Target, a DUF2087 domain-containing protein from the Bacteroidota/Chlorobiota group: MPYETELKGFLDKEGKLKQWPSKQDKRKAALDMISEKFETDKTYNEKEVNEMIKTAISFGDHQTVRRELVSAKILDRTPDGAKYWKVMQTERPGTNFDVPK

Starting antibody Fv: VH: QVQLQESGPGLVKPSETLSLTCTVSGYSITGEYRLNWIRQPFGKGLEWMGYIHDDGHVSFNPSLKNRVTISRDTSKNQFSLKLSSVTAADTAVYYCARSDLRGELHYWGQGTTVTVSS VL: DIQMTQSPSSLSASVGDRVTITCRASQDIFGRVNWYQQKPGKAPKLLIYYANKLQSGVPSRFSGSGSGTDYTFTISSLQPEDIATYFCQQSWSTPLTFGGGTKLEIK

This is the structural model for those sequences.
């Protein structure tokens, strides 16, 4: 049960996150759950990212969740928001090593 | 071996258009990195002017009030800057630079000085 | 736009000193800060990216740290060749913005 125990009290009956947790361990678990909506080796525009987050939450602040996915290094993005991708740890500075095509 | 080299007139009259070209070697400008223009007024800080995407789309600094055009010529592996309606405040060293998708500026040209004077 | 406030604007130190330069962002930039060295008449050179990652070929006496809005660049033992102006730059959001710079001199 990867998230039901860790996120007890934060999930609705459909398994969506119903509120943004205040504790960091709960926020990490929530972000890990939401990250499973995103495929490796794929890029997304911001509208697509928002829609995918909305499938995983039942509260109205997908923008906070999107920002937190990036700040936690689960997703990364261009500074203008044109592309998002799921992070694979980069080993080489100054390259697009972990950016999917 | 990525190298960038700015070229263009060093003197531009007020109200005219500043035009610069960056010649790129060791990298095809249709690749996935971003190609940037940055300027530095003498004795002052750096100002990002914009970058061109791999698909040709451009992101601009809004402080330049739509005076900036960034374009590319893929057959010459060059990208260019035009800045319209220049004033003395546009006097600066102009750099072209390549950044990764995160906006980290790893490769810079040597810079070219443009003076706006009557 | 995210303003980067860099301090000090100038700094004089002796060879072997530990040098610290700070940047404060006007909002959280989530570690998306880069540090550049610019020697007179030359283009900037990237030293540190993503707050604390050392660019290839950069000596280990250079380092970065920080989070949120507050970021620090450190030279652990100043060398004569470190005379330069140093800039921070945020890459969290366009427009990309730079700090005002710190001119470092050897006394």
């Amino acid at each position: 049960m990867p998230y039901e125990t860790e996120l007890k009290g934060f999930l609705d009956k459909e398994g969506k996150l119903k509120q943004w947790p205040s504790k960091q361990d709960k926020r990490k678990a929530a972000l890990d759950m939401i990250s499973e909506k995103f495929e490796t080796d794929k890029t997304y525009n911001e509208k697509e990212v928002n829609e995918m987050i909305k499938t995983a939450i039942s509260f109205g602040d997908h923008q906070t969740v999107r920002r937190e996915l990036v700040s936690a290094k689960i997703l990364d993005r261009t500074p203008d928001g044109a592309k998002y991708w799921k992070v694979m740890q980069t080993e080489r500075p100054g390259t697009n090593f972990d950016v999917p095509k | 071996q990525v190298q960038l080299q700015e070229s263009g007139p060093g003197l531009v009259k007020p109200s005219e258009t500043l035009s610069l070209t960056c010649t790129v070697s060791g990298y095809s400008i249709t690749g996935e990195y971003r190609l940037n223009w940055i300027r530095q007024p003498f004795g002052k800080g750096l100002e990002w002017m914009g970058y061109i995407h791999d698909d040709g789309h451009v992101s601009f600094n809004p402080s330049l009030k739509n005076r900036v055009t960034i374009s590319r010529d893929t057959s010459k592996n060059q990208f260019s800057l035009k800045l319209s309606s220049v004033t003395a405040a546009d006097t600066a060293v102009y750099y072209c630079a390549r950044s990764d998708l995160r906006g980290e500026l790893h490769y810079w040209g040597q810079g070219t000085t443009v003076t706006v004077s009557s | 736009d995210i303003q980067m406030t860099q301090s000090p604007s100038s700094l004089s130190a002796s060879v072997g000193d530990r040098v610290t330069i700070t940047c404060r962002a006007s909002q959280d930039i989530f570690g998306r800060v880069n540090w550049y060295q610019q020697k007179p008449g030359k283009a900037p050179k990237l030293l540190i990216y993503y707050a604390n990652k050392l660019q290839s070929g950069v000596p280990s006496r250079f380092s970065g740290s920080g989070s949120g809005t507050d970021y620090t660049f450190t030279i652990s033992s100043l060398q004569p060749e470190d005379i330069a102006t140093y800039f921070c730059q945020q890459s969290w959001s366009t427009p990309l913005t730079f700090g005002g710079g710190t001119k470092l001199e050897i006394k």

The site includes helical residues V70 and S71, strand residues D76, R77 and W85, and loop residues at K73, between T78 and K83, and between T95 and K101. Antibody residues are marked HC (heavy chain) or LC (light chain), and unmarked residues belong to the target. Numbering is sequential along each chain.

Every structure and outcome here is a computational prediction, untested by experiment. Each mutant is built on and compared with the baseline, the best design so far.

## Mutant 1: HC L101H + LC Y50E

HC L101, in CDR-H3, packs against T78, W85, N96 and V99, and its backbone hydrogen-bonds to N96. LC Y50 rests against K73.

The mutant ranks far worse, and the model cannot place it reliably. A polar histidine may suit the largely nonpolar patch around W85 poorly, but the lost tyrosine could also matter.

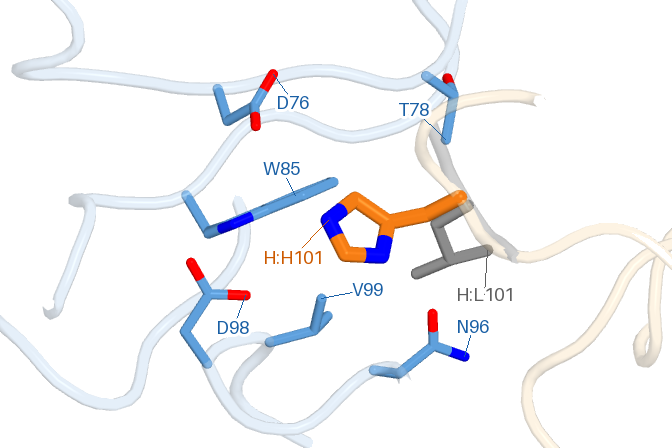
HC L101H overlaid on the baseline pose near T78, W85 and V99, with the old side chain gray, the new one orange and target residues blue. These views use one predicted model apiece and draw its polar contacts as dashes; some don't hold up in repeat predictions, and the text doesn't count them.

## Mutant 2: HC L101K + LC Y49S

The leucine on T78, W85, N96 and V99 now becomes lysine. LC Y49, a framework residue lying against P93, shrinks to serine.

This pair also ranks far worse and gives no dependable pose. Burying a charge beside W85 would be costly, although the serine may share the blame.

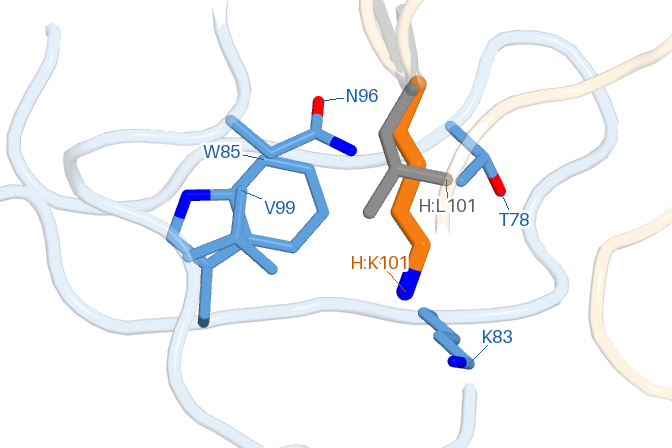
HC L101K overlaid on the baseline pose near T78, K83, W85 and V99.

## Mutant 3: HC Y51R + LC R32P + LC S93R

HC Y51 packs against D80 and hydrogen-bonds to it. LC R32 forms a salt bridge with D76, touches V70 and hydrogen-bonds to its backbone. LC S93 only grazes P79.

The result ranks far worse, with its placement uncertain. Proline cannot form the salt bridge and may distort CDR-L1, but any of the three replacements could contribute.

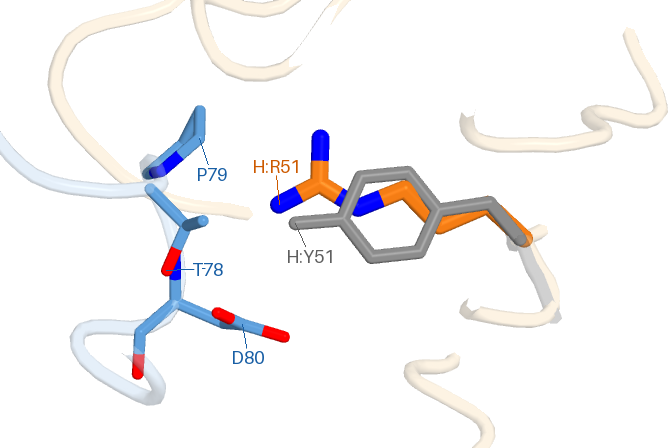
HC Y51R overlaid on the baseline pose beside T78, P79 and D80.

## Mutant 4: LC S93D

LC S93, the CDR-L3 serine that brushes P79, is replaced on its own by aspartate.

The mutant ranks better and becomes the baseline. LC D93 forms a salt bridge with R77, whose positive charge probably explains the gain. The serine was contributing little, so the new ion pair comes at little cost.

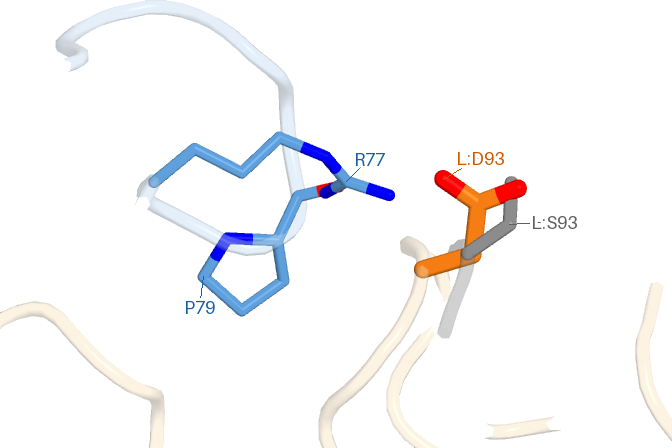
LC S93D beside R77 and P79.

## Mutant 5: HC R102M + LC Y50L

In the new baseline, HC R102 packs against D76 and F97 and forms a salt bridge with D76. LC Y50 touches K73 and F97.

The mutant ranks far worse, and no trustworthy pose emerges. Methionine keeps a long side chain but cannot pair with D76. That is a plausible cause, though the loss of the tyrosine ring is not tested separately.

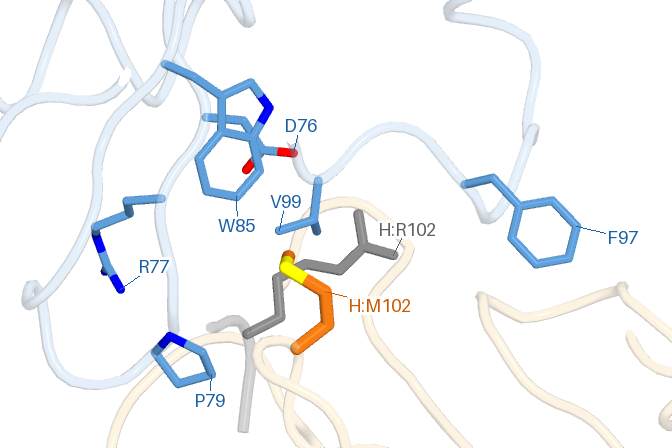
HC R102M with D76, R77, W85 and F97.

## Mutant 6: HC H53Y

HC H53, in CDR-H2, hydrogen-bonds to D80. Tyrosine offers a larger ring and a more distant hydrogen-bonding group.

This single replacement ranks far worse and leaves the pose unresolved. With these neighbors, the larger side chain may be unable to settle beside D80.

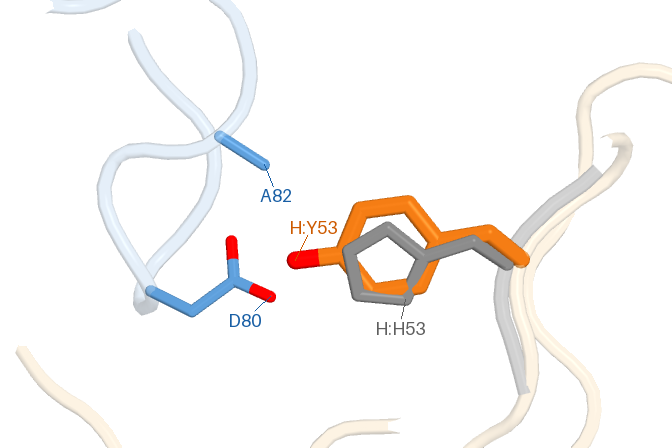
HC H53Y overlaid on the baseline pose near D80 and A82.

## Mutant 7: HC E32V + HC S59P + HC L101I

HC E32 lies at the fringe of P100 and K101. HC S59 touches and hydrogen-bonds to D80, while HC L101 packs against T78, W85 and V99.

Together the replacements rank far worse, with no reliable structure for the complex. Proline removes a hydroxyl and constrains the backbone, and isoleucine branches closer to the backbone than leucine does. Either could disturb the fit, and the valine cannot be excluded.

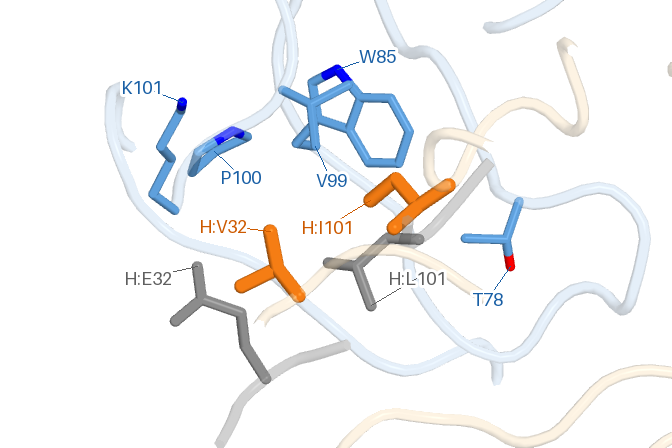
HC L101I and HC E32V with T78, W85, V99, P100 and K101.

## Mutant 8: HC Y33W + HC D100I

Neither HC Y33 nor HC D100 holds a steady target contact in the current baseline.

The mutant ranks far worse. HC W33 makes no lasting contact, while HC I100 packs against G94 and T95. The pose shifts, and HC L101 loses V99. The added packing may come at the expense of a better arrangement of CDR-H3.

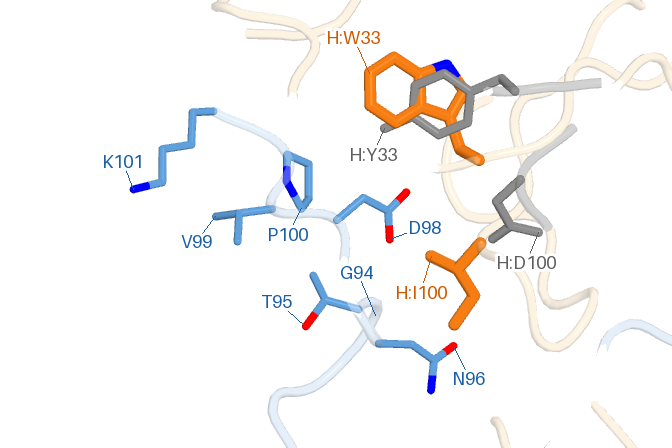
HC D100I and HC Y33W near G94, T95, N96 and V99.

## Mutant 9: LC R32Y

LC R32, which forms a salt bridge with D76, is exchanged for tyrosine.

The mutant ranks far worse and cannot be positioned with confidence. Because the replacement is alone, it shows that the arginine matters here. A neutral, rigid ring presumably cannot reproduce its charge or flexible reach.

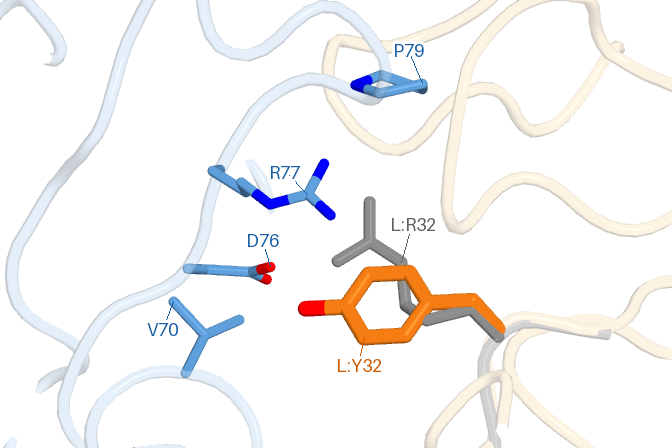
LC R32Y overlaid on the baseline pose near V70, D76 and R77.

## Mutant 10: HC G31S + LC F30S

HC G31 has no persistent contact with the target, and LC F30 packs against S71.

The pair ranks better and is carried forward. HC S31 stays off the target, and LC S30 still touches S71. Elsewhere, HC E32 gains a salt bridge with K83, and LC R32 regains its hydrogen bond to the V70 backbone. The benefit may be indirect, arising from small loop adjustments, and neither serine can be credited alone.

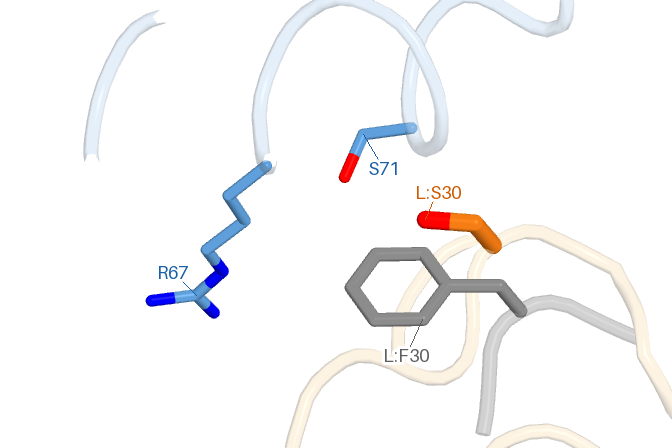
LC F30S beside R67 and S71.

## Mutant 11: LC R32E + LC S91H

LC R32 now engages both D76 and the V70 backbone. LC S91 has only a glancing contact with P79.

This mutant ranks far worse, without a credible pose. Glutamate would put a negative charge near D76 and cannot donate the backbone hydrogen bond. Histidine may add crowding near P79.

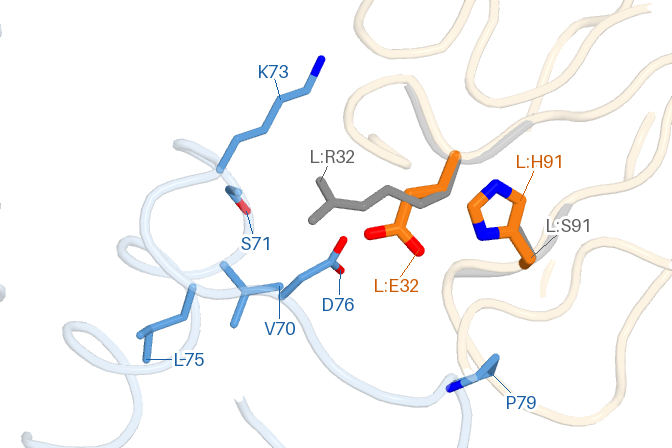
LC R32E and LC S91H overlaid on the baseline pose near V70, D76 and P79.

## Mutant 12: HC E32S + HC R34Q + HC H53Y

HC E32 pairs with K83, and its backbone hydrogen-bonds to N96. HC R34 skims T78 and K83, and HC H53 hydrogen-bonds to D80.

The combination ranks better and becomes the baseline. HC Y53 hydrogen-bonds to T78 and D80 and packs against both, as well as A82 and K83. HC S32 just reaches K101, and HC Q34 lightly touches T78 and P79. HC Y51 gains a hydrogen bond to the D80 backbone. LC R32 switches its backbone partner from V70 to R77, and LC S30 leaves S71.

The same tyrosine ranks far worse in mutant 6, so its value depends on context. Replacing HC R34 may make room for the ring and remove a positive charge near K83, though HC E32S and the serines from mutant 10 could also contribute.

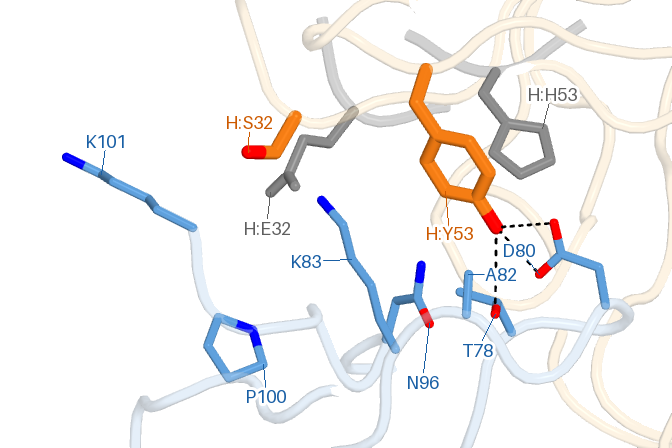
HC H53Y and HC E32S with T78, D80, A82, K83 and K101.

## Mutant 13: HC S28L + HC S99G + HC H106Y

None of these three residues touches the target consistently in the baseline.

The mutant ranks worse. The new residues also make no steady contact, but HC R102 loses a hydrogen bond to the F97 backbone. Glycine at the base of CDR-H3 may loosen the loop, although its effect is not isolated.

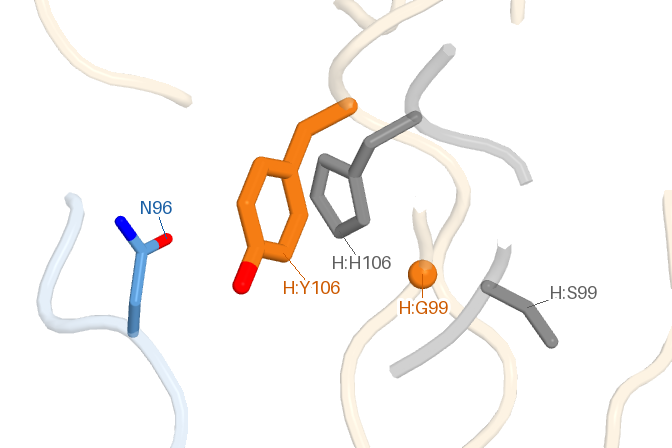
HC H106Y and HC S99G with N96.

## Mutant 14: HC H57E

HC H57 sits at the edge of the interface, in faint contact with D80 and A82.

Glutamate ranks worse and finds no stable partner. LC S30 gains a hydrogen bond to S71, and LC R32 moves from the R77 backbone back to that of V70. Repulsion between the new carboxylate and D80 is a likely explanation.

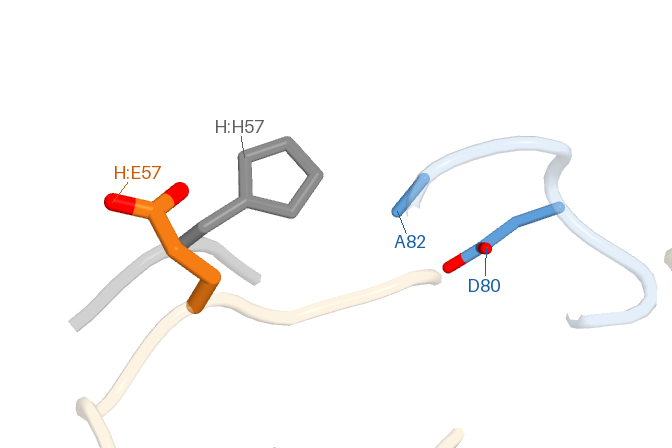
HC H57E near D80 and A82.

## Mutant 15: HC Q34M + LC R32D

HC Q34 brushes T78 and P79. LC R32 holds D76 by a salt bridge and the R77 backbone by a hydrogen bond.

The mutant ranks worse. HC M34 grazes P79, and LC D32 forms a salt bridge with K73 in a shifted pose. HC R102 ends up near the like charge of K73 and loses its F97 hydrogen bond, while HC Y53 leaves A82. The new ion pair apparently does not repay what is lost.

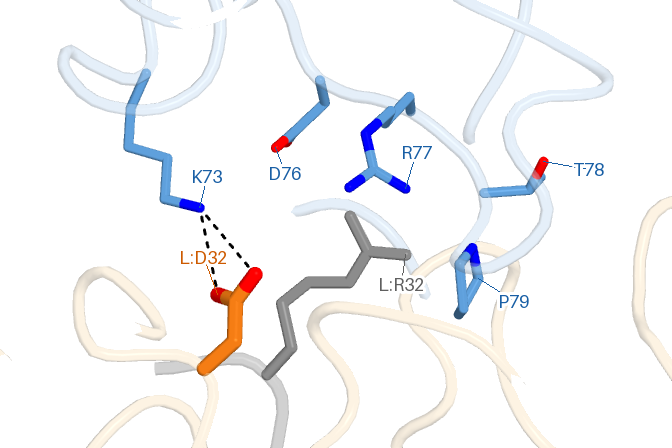
LC R32D with K73, D76 and R77.

## Mutant 16: HC H106Y + LC N52D + LC Q55D

HC H106, LC N52 and LC Q55 all lack steady target contacts.

The mutant ranks about the same, so the baseline is kept. None of the new residues engages the target. LC S30 gains a hydrogen bond to S71, and LC R32 loses its bond to the R77 backbone. HC H106Y is tolerated in this company, which suggests that the other replacements account for the decline in mutant 13.

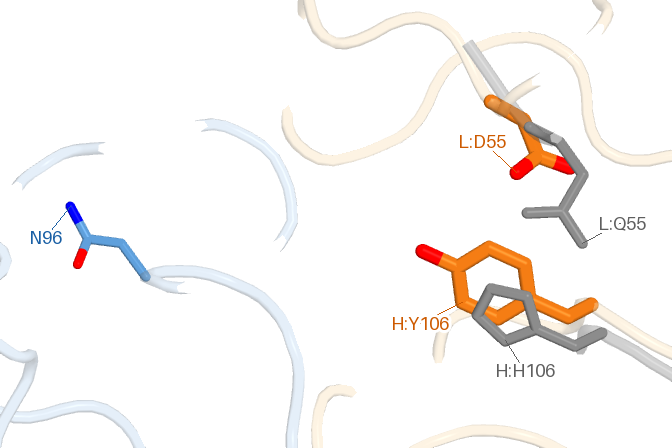
HC H106Y and LC Q55D with N96.

## The resulting design

Mutant 12 is the best overall, carrying HC G31S + HC E32S + HC R34Q + HC H53Y + LC F30S + LC S93D. It ranks far better than the start, and its predicted interface is moderately confident.

Final Fv: VH: QVQLQESGPGLVKPSETLSLTCTVSGYSITSSYQLNWIRQPFGKGLEWMGYIYDDGHVSFNPSLKNRVTISRDTSKNQFSLKLSSVTAADTAVYYCARSDLRGELHYWGQGTTVTVSS VL: DIQMTQSPSSLSASVGDRVTITCRASQDISGRVNWYQQKPGKAPKLLIYYANKLQSGVPSRFSGSGSGTDYTFTISSLQPEDIATYFCQQSWDTPLTFGGGTKLEIK

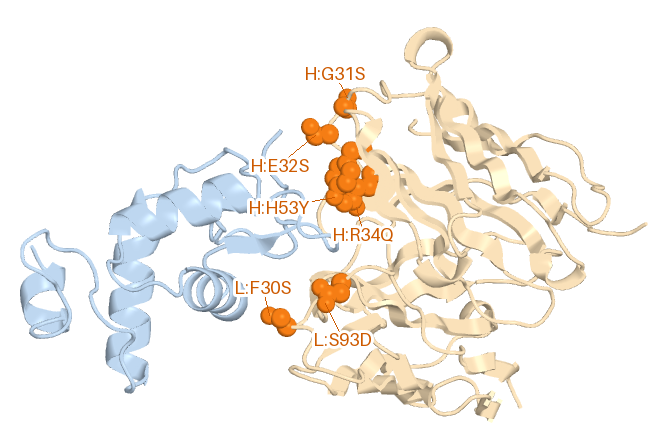
The final complex, with the target pale blue, the binder pale orange and side chains that differ from the start as orange spheres.

## What the target wants

The predictions favor a binder that follows the stretch from D76 to K83 and matches its charges. D76 is met by two arginines, LC R32 and HC R102, while R77 and K83 are met by aspartates, LC D93 and HC D54. Around D80, the favored side chains offer hydroxyls and close packing: HC Y51, HC S59 and HC Y53. The last is favored only alongside other replacements, including smaller, neutral residues at HC 32 and HC 34.

Nonpolar contacts complete the modelled interface. HC L101 covers T78, W85 and V99, LC W92 lies against V70 and R77, and LC T94 and LC L96 pack on P79. Backbone hydrogen bonds from LC W92 to R77 and from LC T94 to P79 help align CDR-L3.

The predictions argue against replacing LC R32 or adding an acid near D80 at HC 57. They also caution against changing HC L101 or HC R102, though those replacements are tested only in combinations. A new contact is not favored when it comes with a shifted pose that gives up the established ones.